# Nanobody variants against an EthD domain-containing protein

## The starting interface

The starting design was a 125-residue nanobody (VHH) that set all three CDR loops against a largely helical surface of its target, an EthD domain-containing protein. All structures and binding effects described here were computed rather than measured.

Target sequence: MPANATVLYPAEADATFDMSYYLKTHMPLVSEKWGPYGLKDWKVVQFAAAPDGSKPYSVAALLTWDSVESIHKALNSEEAKIVLGDVQNFSNKGPLFLPGDIVGTS

Starting design: EVQLVESGGGVVQPGRSLRLSCAASGFTISEYSMHWVRQAPGKGLEWIGNIFNGGGTDYNPSLKSLVTISRDDSTNTLYLQMNSLRAEDTAIYYCARLIFFFFKGKPKPFELSYWGKGTLVTVSS

Folding the sequences together gives this model.
Amino acid sequence: MPANATVLYPAEADATFDMSYYLKTHMPLVSEKWGPYGLKDWKVVQFAAAPDGSKPYSVAALLTWDSVESIHKALNSEEAKIVLGDVQNFSNKGPLFLPGDIVGTS
Amino acid sequence: EVQLVESGGGVVQPGRSLRLSCAASGFTISEYSMHWVRQAPGKGLEWIGNIFNGGGTDYNPSLKSLVTISRDDSTNTLYLQMNSLRAEDTAIYYCARLIFFFFKGKPKPFELSYWGKGTLVTVSS
């Protein structure tokens, strides 16, 4: 069953995020290292404020995978050391990682 | 169902060696990074080391000379060899399928973790 991983970076007052590095360096690295484990594509979203004016997160990555097990294998891989170790080069906050089955599409 | 069952604990004398086993079921251990973690009485969790899906190992620097992690893929079993045991090595020893990464020099585990129930090692004369 195909899966999605949503990766969220907080929008706290002291949070910093380098979008240029993320798009030009980090996400290509993610594709290179995790493509063999079943990563199919990604989208990066820069959030606007919610309708109530709140903004708990600033950036999301939406990653399409072959399965939730593919996500687990990638996160448990030796290559994950490189991918996850790169986070400090673009964000001063650690991400929240939300994997799940894609249970419907249009 | 993912299950991890540790064995081989018990009472040992200081200076002796001990090998712990972790029988895994519900997944193939060679496809994942596998870890040993211990908790001494009244202390927090202490990471011992891991074996990567490719077979390479990484160890807590303070324990590196005393421990060896290996696995037997034909029996789906993870091992921890401990040498020159000391009273301070008394702990519950857990095997786990988990993810650590370092952020600003600190380990950050993900919530995608599976743990055994642990096996008690008591080092006393």

Numbering is sequential along each chain, and mutations always refer to the binder. CDR1 lay along target E69, H72, K73 and N76, while CDR2 met target Y37, S77, E78 and K81. The phenylalanine-rich CDR3 covered target L75, L84 and F97 and reached the target loop around N92.

## CDR2 and CDR3 along the helical face

The first design combined F to K at position 52 in CDR2 with F to L at position 110 in CDR3. F52 had rested against target E78, and F110 against target L75, L84 and F97. Together they were predicted to weaken binding, and the starting design was retained. No reliable pose emerged, and this design could not separate the two effects.

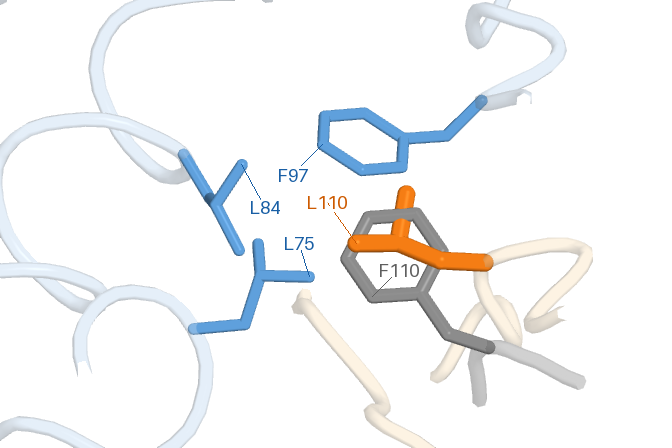
F to L at position 110, with the old side chain in gray, the new one in orange and target L75, L84 and F97 in blue. Throughout, dashed lines are the polar contacts of just the one model drawn; the text follows the consensus of the predictions, so the two can differ.

The next design paired N to F at position 53 in CDR2 with F to L at position 100 in CDR3. N53 had touched target S77 and hydrogen-bonded to target Y37 and the E78 backbone, whereas F100 had no persistent contact. The pair was predicted to improve binding and was carried forward. F53 lay against target Y37, K73 and N76, with a backbone hydrogen bond to N76. Binder F52 also reached target S77, while binder E31 and Y32 lost contact with target K73, including the E31 salt bridge. The new ring may have buried more surface, but neither mutation was tested alone.

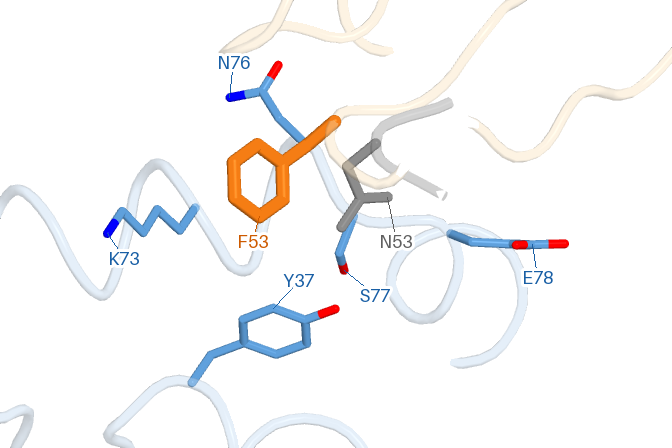
N to F at position 53, with target Y37, K73, N76, S77 and E78.

D to I at position 58 replaced a CDR2 aspartate that formed a salt bridge with target K81. This was predicted to impair binding relative to the best design so far and was dropped. Isoleucine still touched the lysine, suggesting that nonpolar contact could not replace the charge pair.

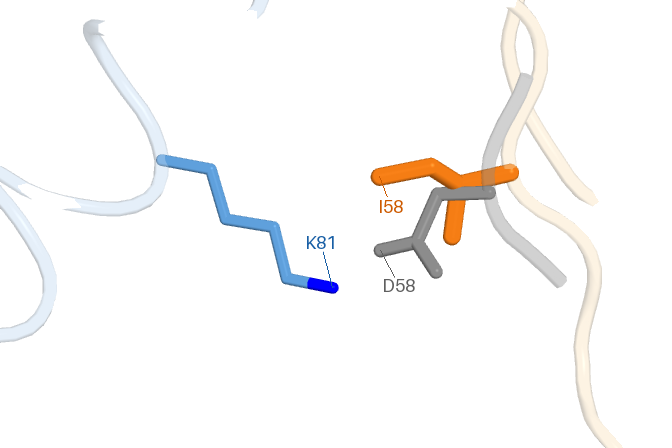
D to I at position 58, beside target K81.

F to K at position 52 was then made alone, removing a ring that contacted target S77, E78 and K81. It was predicted to weaken binding greatly and was rejected. The binder could not be placed with confidence. Although lysine might have paired with target E78, it lacked the ring's flat surface and may have been repelled by target K81.

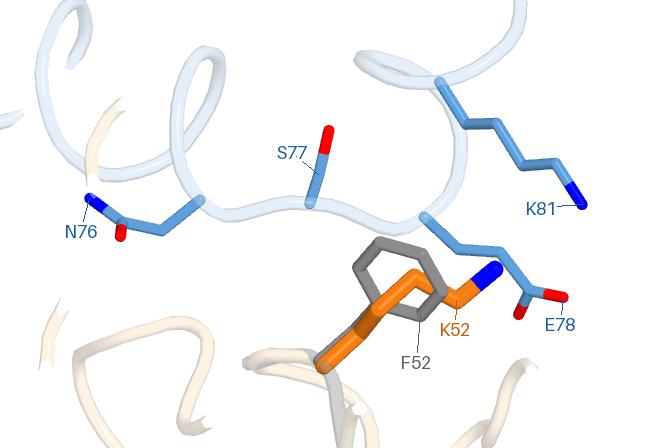
F to K at position 52, laid onto the earlier design's pose, with target N76, S77, E78 and K81.

In CDR3, F to L at position 103 shortened a side chain that spanned target V87, Q88, S91, N92 and K93. The mutation was predicted to strengthen binding and was kept. L103 retained target Q88, N92 and K93; binder F101 gained target G94, and binder I99 lost target N76. The smaller residue possibly let CDR3 settle better against the target loop.

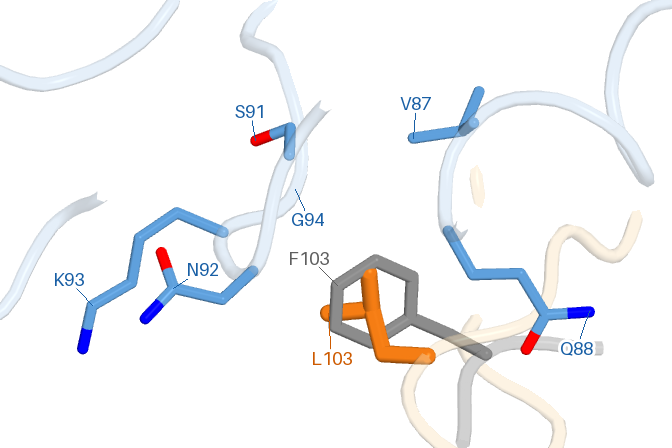
F to L at position 103, with target V87, Q88 and S91 through G94.

On this background, D to L at position 58 replaced the acidic partner of target K81. Binding was predicted to be severely impaired, so aspartate stayed. Leucine, like isoleucine, reached the lysine without offsetting its charge, which again pointed to the salt bridge.

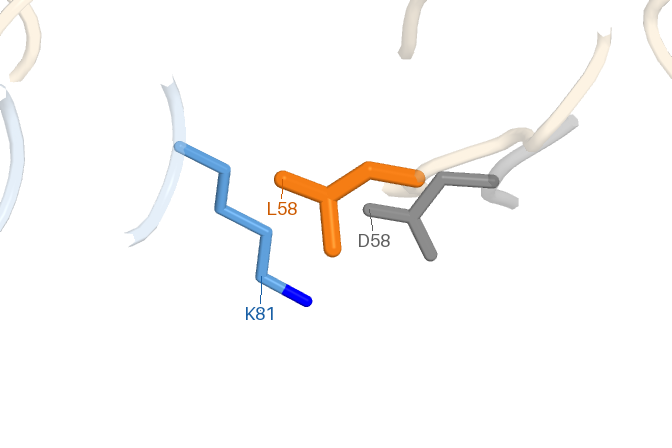
D to L at position 58, beside target K81.

## CDR3 around target L75 and L84

F to H at position 102 altered a residue that only grazed target L84 and Q88. It was predicted to weaken binding sharply and was discarded. No dependable pose was obtained, and the sparse earlier contacts did not explain the loss. The phenylalanine may have supported the shape of CDR3.

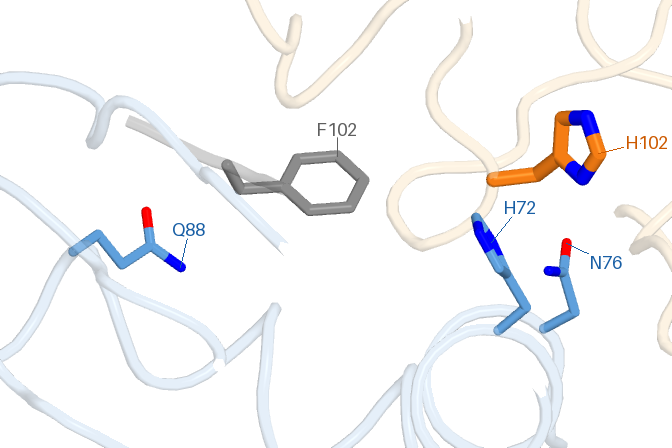
F to H at position 102, laid onto the earlier design's pose, with target H72, N76 and Q88.

I to W at position 99 enlarged a side chain that rested on target L75. The change was predicted to impair binding greatly, and isoleucine was retained. The pose was uncertain, but the bulky indole may not have fitted at the base of CDR3.

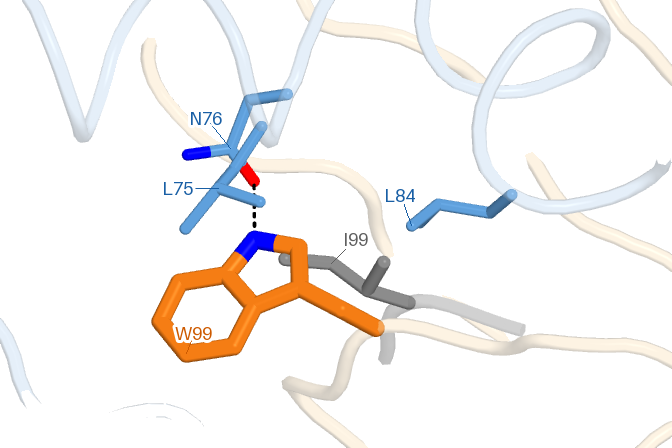
I to W at position 99, with target L75, N76 and L84.

F to Y at position 110 added a hydroxyl to a ring lying against target L75, L84, P95 and F97. This mutation was predicted to weaken binding and was not adopted. Tyrosine touched the same residues, so the cost may have come from burying a polar group in nonpolar surroundings.

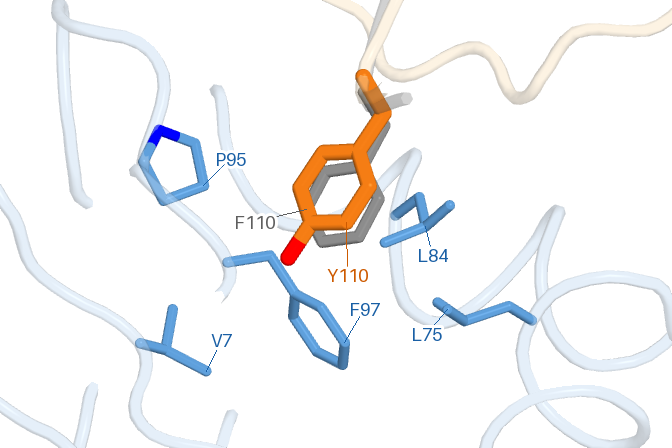
F to Y at position 110, with target V7, L75, L84, P95 and F97.

With I to E at position 99, the side chain touching target L75 became acidic. Binding was predicted to be much weaker than for the best design so far, which stood. No convincing complex was found. A carboxylate would probably have had to shed water beside the target leucine, with little in return.

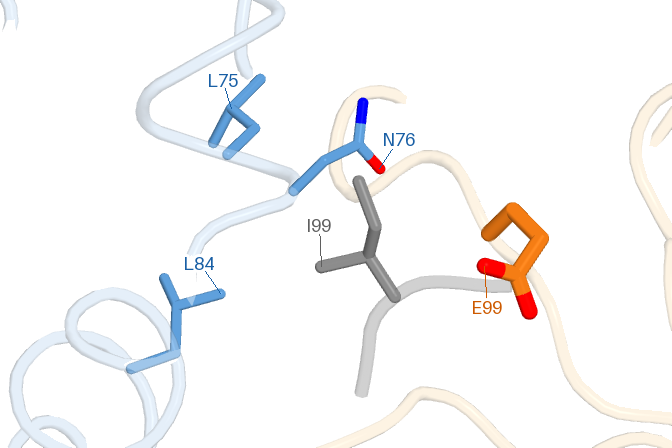
I to E at position 99, with target L75, N76 and L84.

F to Y at position 101 modified a ring in contact with target L84, V87, G94 and P95. It was predicted to improve binding, giving a new best design so far. Y101 had the same partners, so the contacts did not explain the gain. Its hydroxyl may have had better access to water than one at position 110.

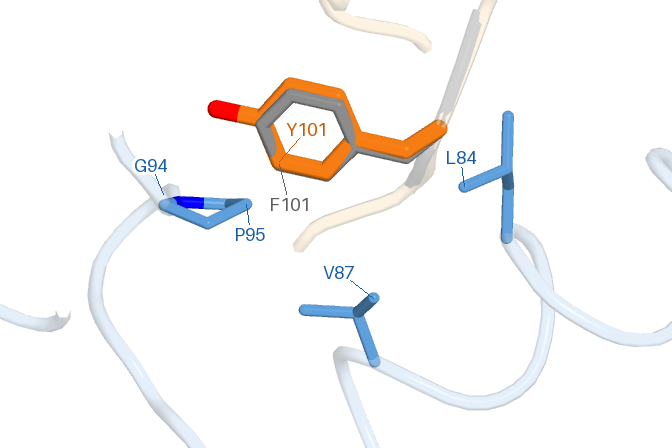
F to Y at position 101, with target L84, V87, G94 and P95.

## CDR1 and CDR2 from target H72 to K81

With Y101 in place, F to K at position 52 again replaced the CDR2 ring, now touching target S77 and E78. It was predicted to impair binding severely and was set aside. The pose was once more unresolved, consistent with a need for the ring's packing.

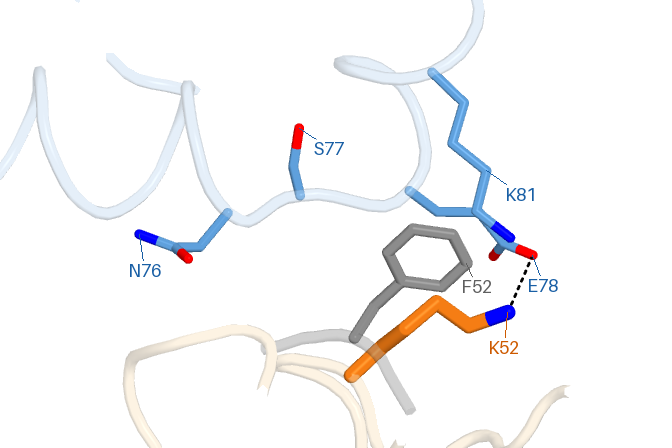
F to K at position 52, with target N76, S77, E78 and K81.

In CDR1, E to D at position 31 shortened a residue that only brushed target N76. Predicted binding was essentially unchanged, and glutamate remained. D31 made a backbone hydrogen bond to target H72, an interaction unlikely to depend on side-chain length.

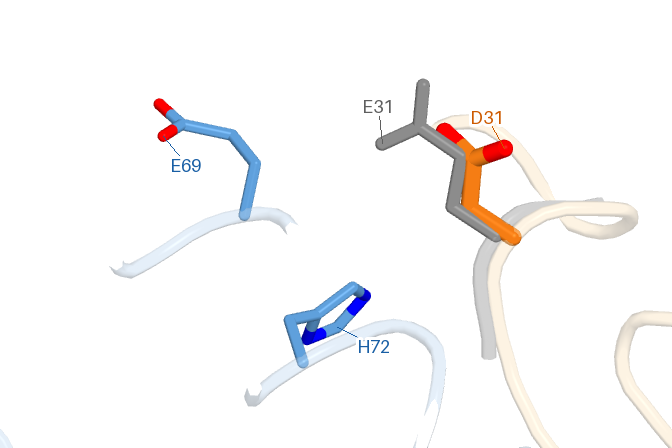
E to D at position 31, with target E69 and H72.

D to L at position 58 was also repeated on this background, where aspartate still paired with target K81. Here too it was predicted to weaken binding greatly and was rejected. Leucine preserved the contact but not the salt bridge, the likely source of the loss.

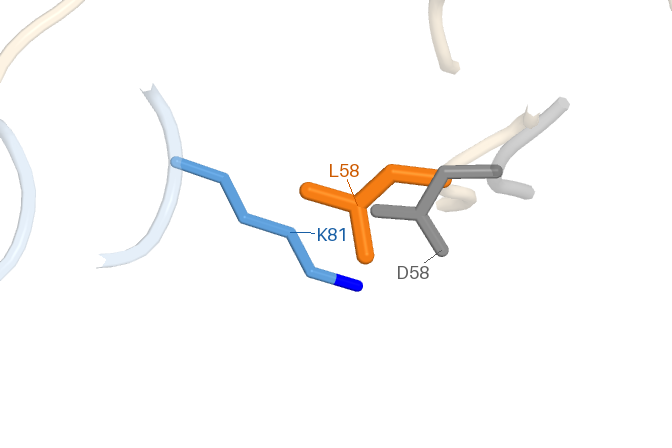
D to L at position 58, next to target K81.

## Contacts around target L75 and N76

F to L at position 110, now made alone, replaced the ring that covered target L75, L84, P95 and F97. The mutation was predicted to strengthen binding and was carried forward. L110 touched only target L84 and F97, so a compact nonpolar side chain may simply have fitted more easily. This suggested that K52 accounted for the first design's loss, although the backgrounds differed.

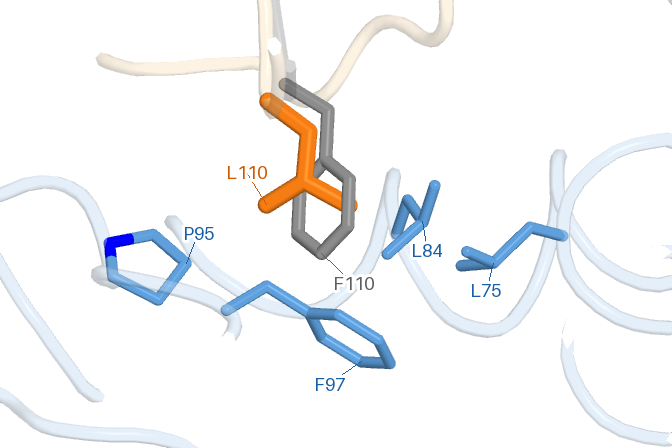
F to L at position 110, with target L75, L84, P95 and F97.

S to N at position 33 changed a CDR1 residue that lay against target N76 and hydrogen-bonded to it through the backbone. It was predicted to leave binding about the same, so serine stayed. N33 kept both interactions, probably because they relied little on the side chain.

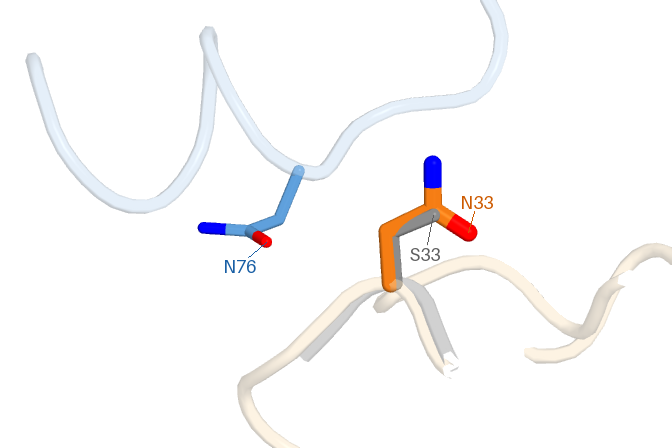
S to N at position 33, beside target N76.

Another design combined F to L at position 52 with I to Q at position 99. F52 had contacted target S77, E78 and K81, and I99 target L75 and N76. The combination was predicted to impair binding greatly and was not kept. Its placement was unreliable. Losing the ring, adding an amide beside target L75, or both could have been responsible.

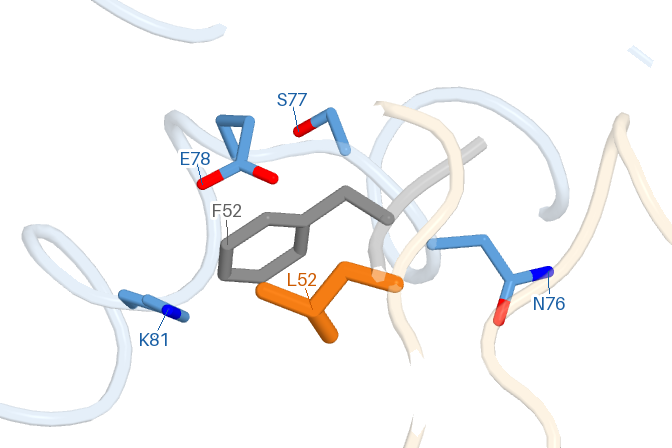
F to L at position 52, with target N76, S77, E78 and K81.

## The whole interface

The best design overall differed from the start by F53, L100, Y101, L103 and L110. It had a confidently modelled interface and was predicted to bind far more strongly than the starting design.

Final design: EVQLVESGGGVVQPGRSLRLSCAASGFTISEYSMHWVRQAPGKGLEWIGNIFFGGGTDYNPSLKSLVTISRDDSTNTLYLQMNSLRAEDTAIYYCARLILYFLKGKPKPLELSYWGKGTLVTVSS

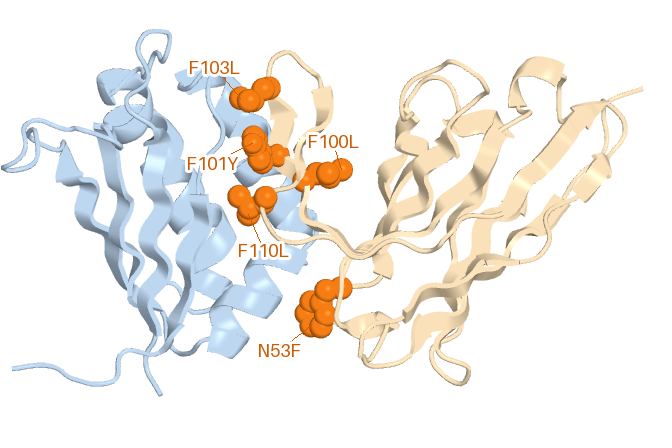
The final complex, with the target in pale blue, the binder in pale orange and side chains differing from the start as orange spheres.

In CDR2, the predictions favored an aromatic ring at position 52 against target S77, E78 and K81, and an acidic residue at 58 opposite target K81. F53, beside target K73 and N76, was favored as part of a pair with L100. In CDR3, they favored isoleucine at 99 on target L75, tyrosine at 101 and leucine at 103 toward the target loop, phenylalanine at 102, and leucine at 110 on target L84 and F97. Backbone hydrogen bonds linked binder K104 and G105 to target Q88, and CDR1 to target H72 and N76, where binder positions 31 and 33 tolerated conservative changes. The predictions disfavored lysine at 52, aliphatic residues at 58, a bulky or acidic residue at 99, histidine at 102 and a ring hydroxyl at 110.